Interviewer: The target is an intein N-terminal splicing region from Chryseobacterium, possibly just one domain of it.

Target sequence: MRRTLPLLALLFFISLSTQVFGQSLVIETLDSYNKMGMTEFQNEVKKMNFKLSDKTQSADFVLNEYEHPTYKFKLSKFEYIKDKSQNRIEFEFNNLHDYKKYMEALQRGGYKETEKGKTITKEPYVDYYKGKQHIRMVLPKENQSAPYSILVFK

The starting minibinder, 89 residues long: MSEEFKKRVEELKKIIDEKKKENLEIVANSKLLSEEEKIKFLEWVIDSFEVVLFIFDKAEKKSSASYLSFAKSLIEEIQKKVKKEALGQ

Backbone model:
Amino acid sequence: MRRTLPLLALLFFISLSTQVFGQSLVIETLDSYNKMGMTEFQNEVKKMNFKLSDKTQSADFVLNEYEHPTYKFKLSKFEYIKDKSQNRIEFEFNNLHDYKKYMEALQRGGYKETEKGKTITKEPYVDYYKGKQHIRMVLPKENQSAPYSILVFK
Amino acid sequence: MSEEFKKRVEELKKIIDEKKKENLEIVANSKLLSEEEKIKFLEWVIDSFEVVLFIFDKAEKKSSASYLSFAKSLIEEIQKKVKKEALGQ
């Protein structure tokens, strides 16, 4: 009798699930989230096992924050009534490898660096533009290894 | 709330107070604005920082990195507008 195949299939499935997730939030996917309403956005990120962690609707803004229960990554959609240029998808993650993949994608995609600076809490950032498309990459503070963020503006 | 997140919150709380005071001073001392324009713009700065404080309260109570990020972005935009209008930058 063969009794090991179901166990091996389970272990293989678990391995594939973690590997696939680590590569699934490319810039084009994040940009597509800006073009969705909040309901469609929820449906898309639930496919990747993100869970709603906070939701606010106010007179000034709408913010939906999702968290991956395993990796603790944060994925959020912002809409701000007073300044539409702040409308964005923000993805917070924790590793240099994914940051370097985003940097390579920006270069290949023809984005141009337009500004470097530090946030008011001293995180380094770099702004990139391709026409009207705006992306900000945010690095950890000096002497910290995380978090990183990519902000994809609408 | 993790100890790292508590430090982020405490840091931002101090910065909010500092930036509110700094931007009010820039507007009040502007050489580009009339007195009537200063009064209206001071009110705008105060009101804008009330939104920042509302978002910050949410970040603190919910331990939300996204609310911290949003509060920072709003402070940056307030600062940008004050420098543009009150200092001509």
């Amino acid at each position: 009798m063969r009794r090991t195949l179901p166990l091996l299939a389970l272990l293989f499935f678990i391995s594939l699930s973690t590997q696939v997730f680590g590569q699934s939030l490319v810039i084009e996917t994040l940009d597509s989230y800006n073009k969705m309403g909040m309901t469609e956005f929820q449906n898309e990120v639930k496919k990747m096992n993100f869970k709603l962690s906070d939701k606010t609707q106010s007179a000034d803004f709408v913010l939906n924050e999702y968290e991956h229960p395993t990796y603790k990554f944060k994925l959020s959609k912002f809409e701000y009534i007073k300044d539409k240029s702040q409308n964005r998808i923000e993805f917070e993650f924790n590793n240099l490898h994914d940051y370097k993949k985003y940097m390579e994608a920006l270069q290949r995609g023809g984005y141009k660096e337009t500004e470097k600076g530090k946030t008011i809490t001293k995180e380094p950032y770099v702004d990139y533009y391709k026409g009207k498309q705006h992306i900000r990459m945010v690095l950890p503070k000096e002497n910290q290894s995380a978090p990183y963020s990519i902000l994809v503006f609408k | 709330m993790s100890e790292e997140f508590k430090k982020r919150v405490e840091e931002l709380k101090k910065i909010i107070d500092e930036k509110k005071k700094e931007n009010l001073e820039i507007v009040a001392n502007s050489k580009l604005l009339s007195e009537e324009e200063k009064i209206k713009f001071l009110e705008w700065v105060i009101d804008s920082f009330e939104v920042v404080l509302f978002i910050f309260d949410k970040a603190e109570k919910k331990s939300s990195a996204s609310y911290l990020s949003f509060a920072k972005s709003l402070i940056e935009e307030i600062q940008k507008k004050v420098k543009k209008e009150a200092l001509g930058q």

How does it sit?

Designer: The structures and binding changes here all come from computation, with no measurement to confirm them. The binder lays its third helix across the target's strands, meeting a hydrophobic patch of F61, L63, F78 and Y80 and the charged residues nearby. Its second helix reaches target F61 and D54, and its first rests on the target loop bearing I120 and T121.

Interviewer: The first round makes D17E, V51A, Y67M and S69E. Binder D17 has no steady contact, V51 grazes the target, Y67 hydrogen-bonds to target D54 and T56, and S69 to target E90. What is the net effect?

Designer: A large predicted loss, with no reliable pose. A glutamate facing target E90 may be repelled, but the four changes can't be separated.

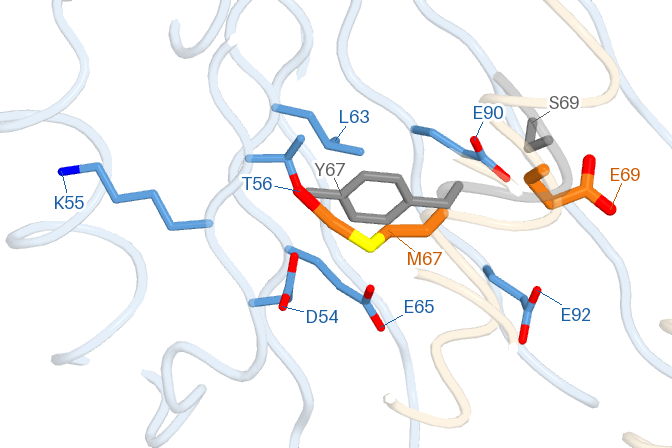
Y67M and S69E near target D54, T56 and E90, with old side chains gray, new ones orange and target residues blue. The close-ups each come from a single predicted structure, whose polar contacts are dashed; the text goes by what most predictions agree on, which may be fewer bonds.

Interviewer: Binder S64 hydrogen-bonds to target E65, and E76 forms a salt bridge with target R136. Do S64D and E76P make a better binder?

Designer: No, a worse one in the prediction. Both links go, P76 leans on target Y125, and the pose shifts. Proline probably strains the helix, and aspartate is a poor partner for glutamate.

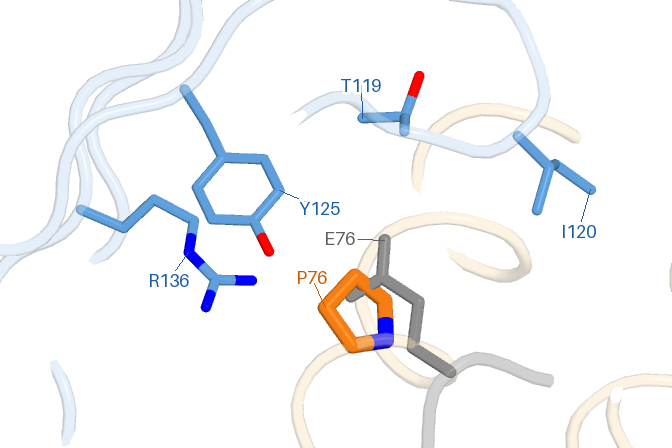
E76P beside target Y125 and R136.

Interviewer: Say we engineer F54H and L74Y, where binder F54 lies against target F61 and L74 against target Y80. Gain, loss or no real change?

Designer: A predicted loss. Y74 still meets target Y80, but H54 only brushes target F61. The smaller, more polar ring probably covers it less well.

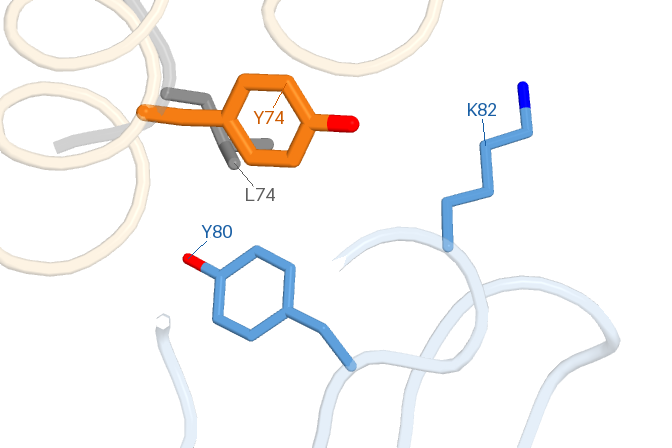
L74Y beside target Y80 and K82.

Interviewer: Binder E11 pairs with target K141, I15 rests on target I120 and T121, K58 skims target T56, and F70 sits in the hydrophobic patch. Do E11L, I15L, K58L and F70D tend to improve or spoil binding?

Designer: They are predicted to spoil it badly, leaving no convincing placement. I suspect F70D most, since burying a charge among nonpolar side chains is costly.

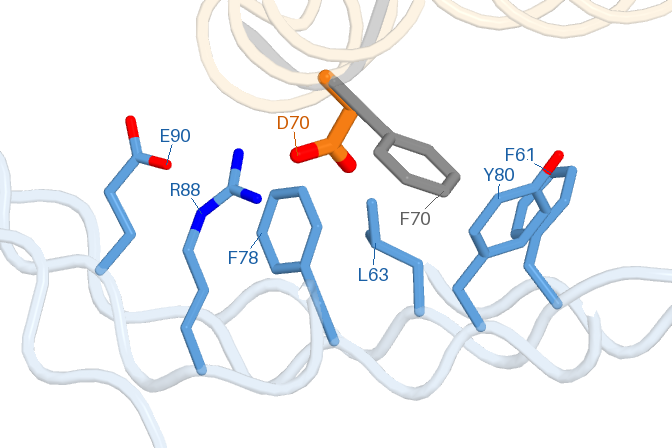
F70D among target F61, L63, F78 and Y80, overlaid on the reference pose.

Interviewer: Binder L12 only brushes target I120 and T121, as K58 does target T56. What is the net effect of L12V and K58M?

Designer: A predicted gain, and this becomes the reference. V12 stays marginal, while M58 settles against target T56. An uncharged, flexible chain plausibly suits that threonine's methyl group, though V12 may contribute.

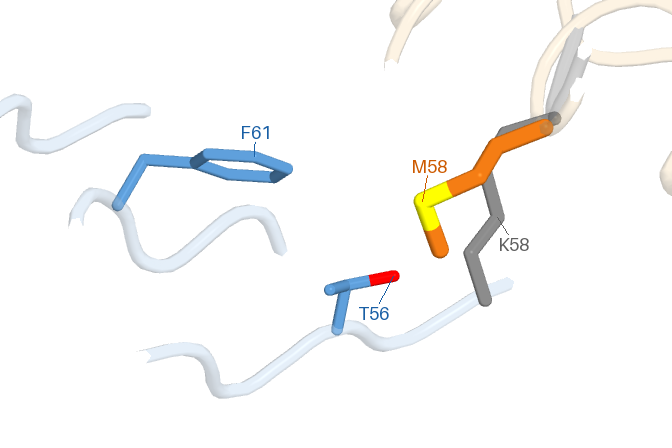
K58M beside target T56 and F61.

Interviewer: Binder A28 has no steady contact, and S66 hydrogen-bonds to target E65 and S76. Do A28K and S66A make a better binder?

Designer: No, it's predicted to be about the same, so the reference stays. K28 finds no partner, and M58 slips off target T56. A66 keeps the packing and the backbone bond to target E65, suggesting the hydroxyl is dispensable.

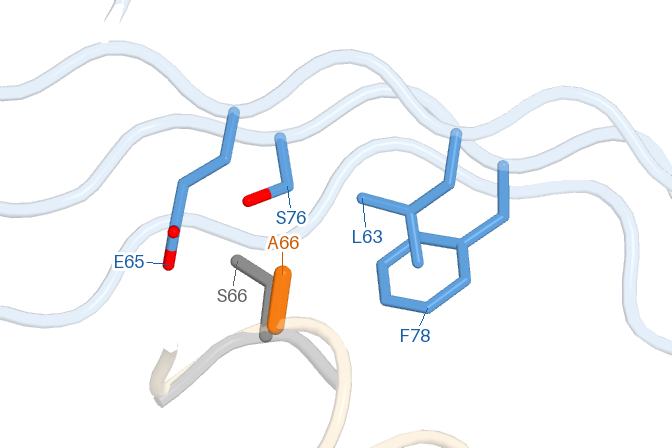
S66A near target L63, E65 and S76.

Interviewer: Say we introduce E76K and E77D. Binder E76 pairs with target R136, and E77 touches target Q86, close to the like charge of D83. Gain, loss or neither?

Designer: A large predicted loss. D77 gains salt bridges to target R88 and R136, and K76 reaches target K118's backbone, but binder F70 leaves target F61 and Y80. The new charge pairs may come at the expense of hydrophobic fit.

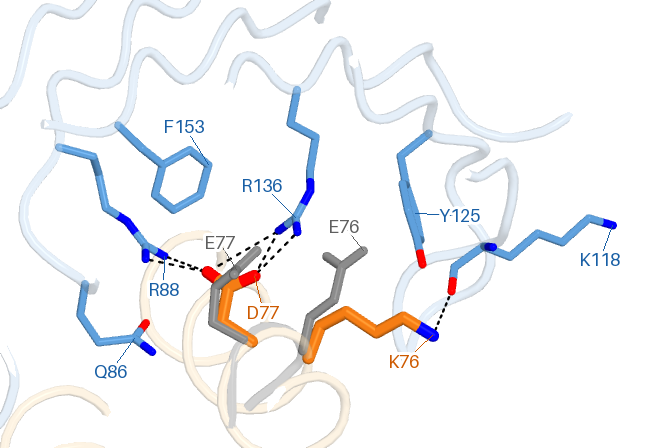
E76K and E77D near target R88, K118 and R136, with the old binder overlaid on the new pose.

Interviewer: Binder I55 touches target F61, A65 grazes target K74, Y67 bonds to target T56, and S69 to target E90. Do I55F, A65W, Y67M and S69Y improve or spoil binding?

Designer: They are expected to spoil it severely, and no dependable pose emerges. Three larger aromatic side chains may crowd the interface.

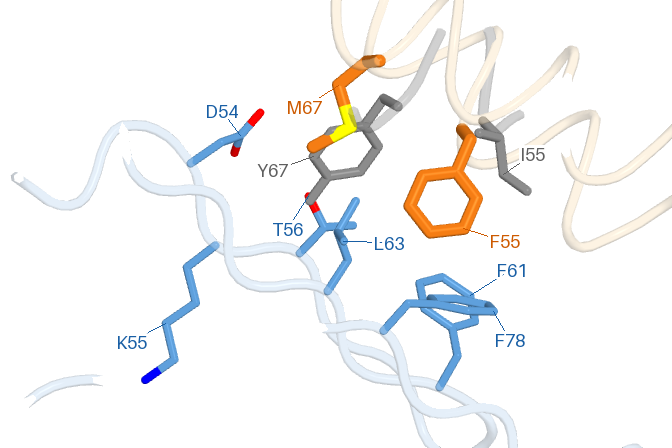
Y67M and I55F near target T56, F61 and L63.

Interviewer: What is the net effect of K62N, Y67F, E76V and K80L? Binder K62 pairs with target D54, E76 with target R136, and Y67 bonds to target T56, while K80 has no steady partner.

Designer: A heavy predicted loss, without a trustworthy pose. Giving up salt bridges on both flanks of the patch is one possible cause.

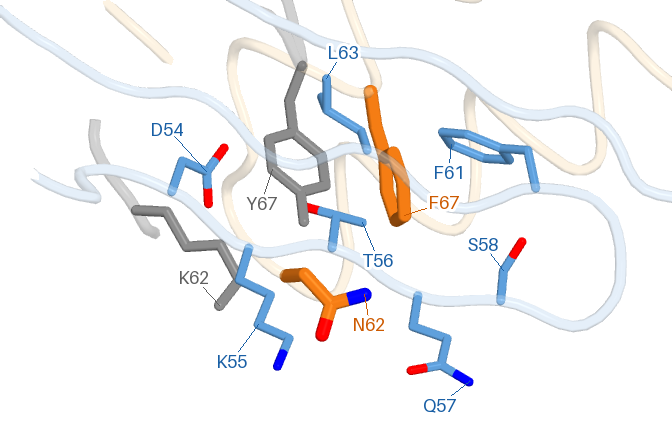
Y67F and K62N near target D54, T56 and L63.

Interviewer: Binder R8 pairs with target E92, K62 with target D54, A65 grazes target K74, and F70 lies in the patch. Do R8Q, K62M, A65R and F70H make a better binder?

Designer: No, a far worse one by prediction, and its placement is uncertain. The loss of charge pairs and a more polar residue in the patch could both matter.

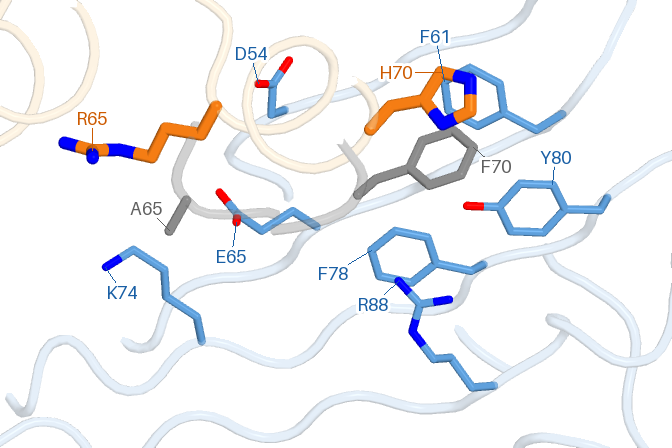
F70H and A65R near target F61, E65, K74 and F78.

Interviewer: Say we try R8K, Y67N, K72L and L74P. Binder R8 pairs with target E92, Y67 covers target T56 and L63, K72 binds target T121 and E123, and L74 meets target Y80. Gain, loss or neither?

Designer: A large predicted loss, with no credible docking. Proline may disrupt the main binding helix, and leucine cannot replace K72's polar bonds.

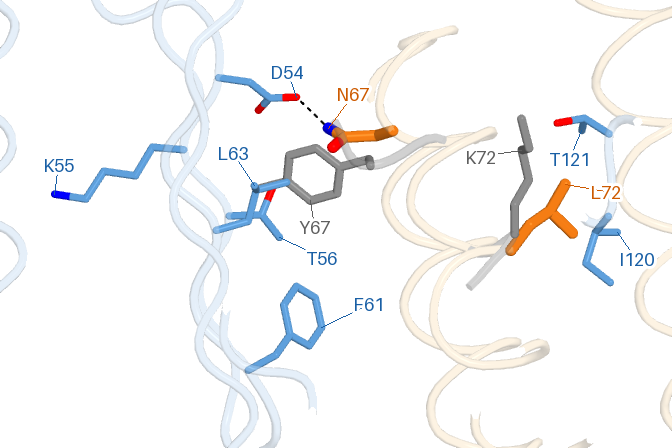
Y67N and K72L near target T56, L63, I120 and T121.

Interviewer: Binder A65 grazes target K74 and E92, S66 bonds to target E65, Y67 to target T56, and F70 touches target F61, F78 and Y80. Do A65T, S66A, Y67L and F70I improve or spoil binding?

Designer: They are predicted to improve it, giving a new reference. T65 hydrogen-bonds to target K74 and E92, and A66 rests on target E65. L67 packs against target T56 and L63, and I70 against target L63 and F78. Binder M58 now reaches target F61, though R8 loses its salt bridge. Smaller hydrophobic side chains may let the helices seat better, but no single change can take the credit.

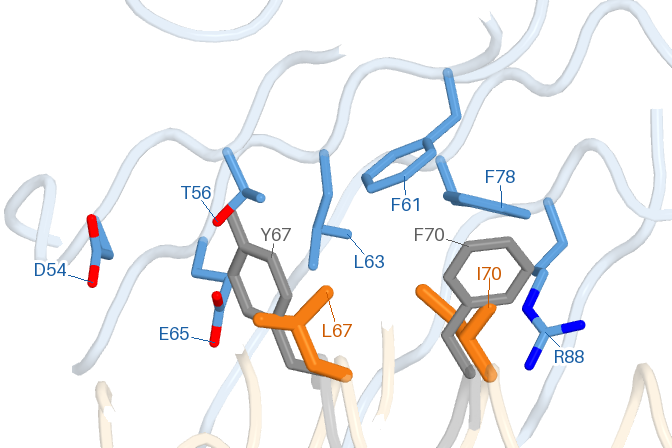
Y67L and F70I among target T56, F61, L63 and F78.

Interviewer: Binder L53 has no steady contact, and I70 touches target L63 and F78. What is the net effect of L53E and I70A?

Designer: A predicted net loss. A70 keeps only target F78, and binder M58 leaves target F61. Alanine probably underfills the patch, though E53, still without a partner, could disturb the binder's fold.

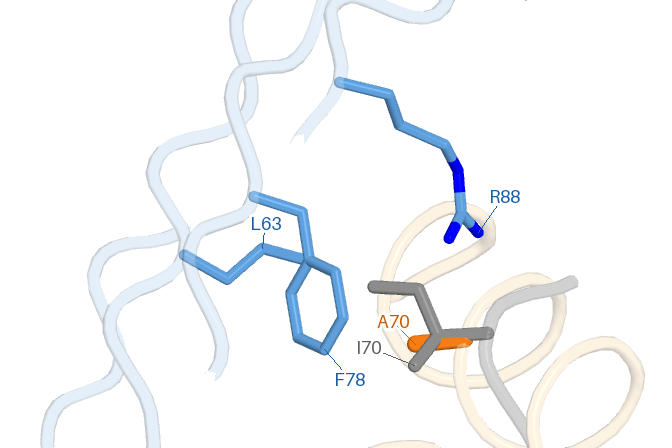
I70A beside target L63 and F78.

Interviewer: Do I15K, L67S, S69G and E76Y make a better binder? They replace contacts with the target's I120 loop, L63, E90 and R136, respectively.

Designer: No, a much worse one in the model. S67 bonds to target D54, and Y76 to target E115 and Y125, but the old links to target L63, E90 and R136 go. The new bonds apparently can't compensate, and glycine may loosen the helix.

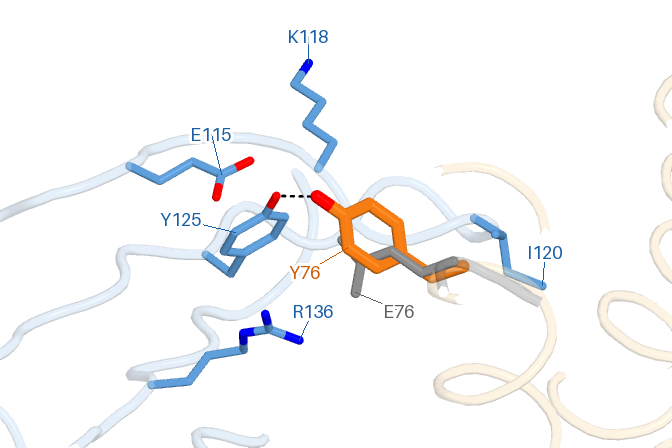
E76Y near target E115, Y125 and R136.

Interviewer: Say we make S64N and E77S, where binder S64 bonds to target E65 and E77 sits near target D83. Gain, loss or neither?

Designer: A large predicted loss. N64 switches to target D54, S77 hydrogen-bonds to target D83, and binder M58 leaves target F61. Both replacements for S64 lose the bond to target E65, so it may matter, but the contacts don't explain so steep a drop.

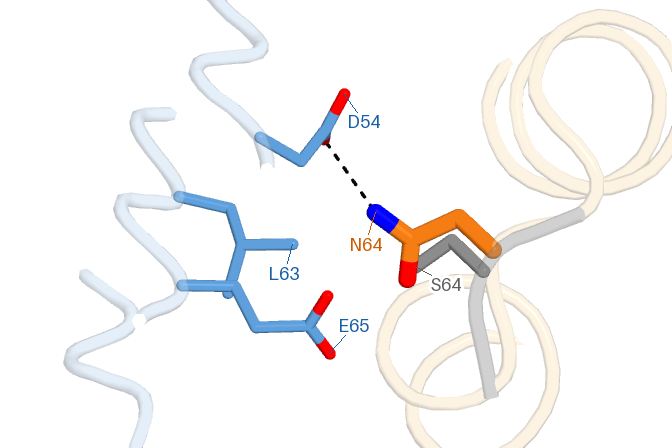
S64N near target D54, L63 and E65.

Interviewer: Binder E11 pairs with target K141, and L74 touches target Y80 and Q86. Do E11K and L74F improve or spoil binding?

Designer: They are expected to spoil it. F74 adds target F78, but K11 loses contact, perhaps repelled by target K141, and binder M58 again leaves target F61.

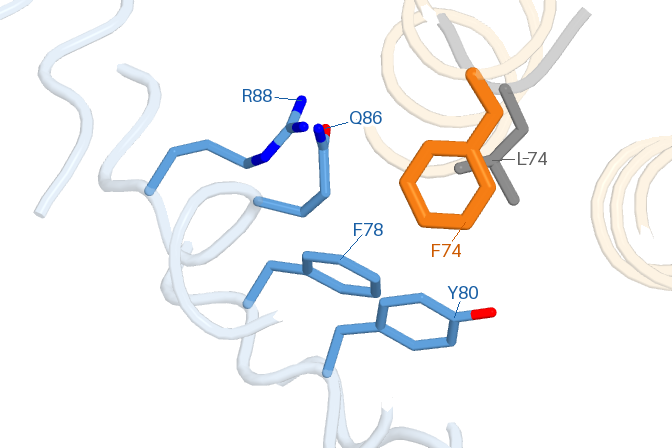
L74F among target F78, Y80 and Q86.

Interviewer: Binder E4 has no steady contact, I15 rests on target I120 and T121, T65 bonds to target K74 and E92, and E77 is near target D83. What is the net effect of E4Y, I15V, T65P and E77V?

Designer: No net effect is predicted, and the reference stays. Y4 and V77 only skim the target, V15 keeps target I120, and P65 touches target K74 without hydrogen bonds. A new salt bridge from binder K80 to target E115 may offset the losses. Proline is also easier to accommodate at a helix's start.

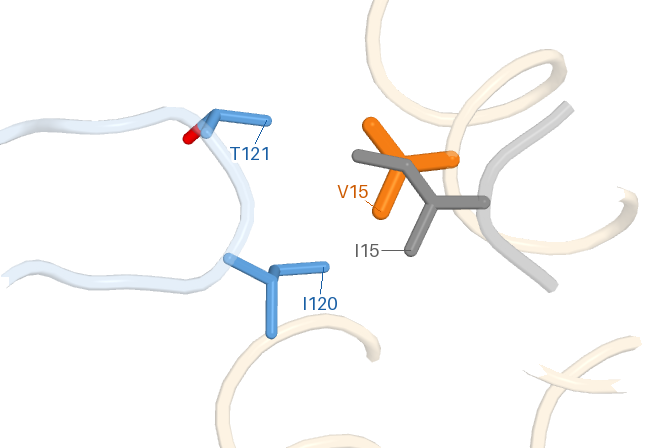
I15V beside target I120 and T121.

Interviewer: Which design is best overall?

Designer: The one from round twelve, carrying L12V, K58M, A65T, S66A, Y67L and F70I. It is predicted to bind far better than the start, with a confidently modelled interface.

Its sequence: MSEEFKKRVEEVKKIIDEKKKENLEIVANSKLLSEEEKIKFLEWVIDSFEVVLFIFDMAEKKSSTALLSIAKSLIEEIQKKVKKEALGQ

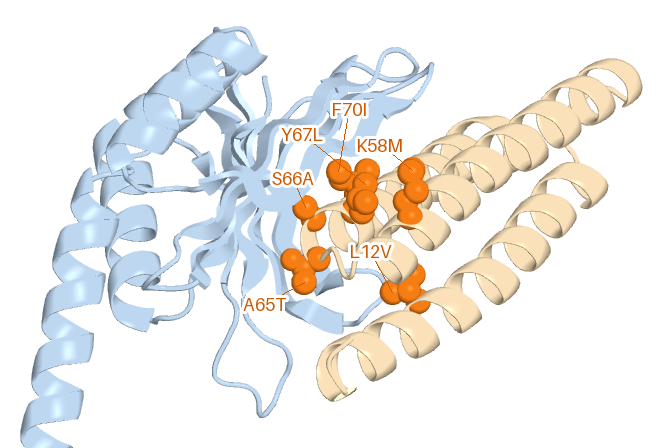
The final complex, with the target pale blue, the binder pale orange and side chains that differ from the start as orange spheres.

Interviewer: So what does this target want?

Designer: The predictions favor hydrophobic cover over target T56, F61, L63, F78 and Y80, from binder F54, I55, M58, L67, I70 and L74, with mid-sized aliphatic side chains at 67 and 70. Binder I15 and I75 cover target I120.

Around that core, they favor keeping binder K62, K72, E11 and E76 opposite target D54, E123, K141 and R136, and small hydroxyl side chains at binder 64 and 69, facing target E65 and E90. Binder positions 65 and 66 are more forgiving.

They disfavor polar or tiny residues in the patch, aromatics at binder 74, charge reversals and mid-helix prolines. Since every change comes with others, each of these lessons remains an inference.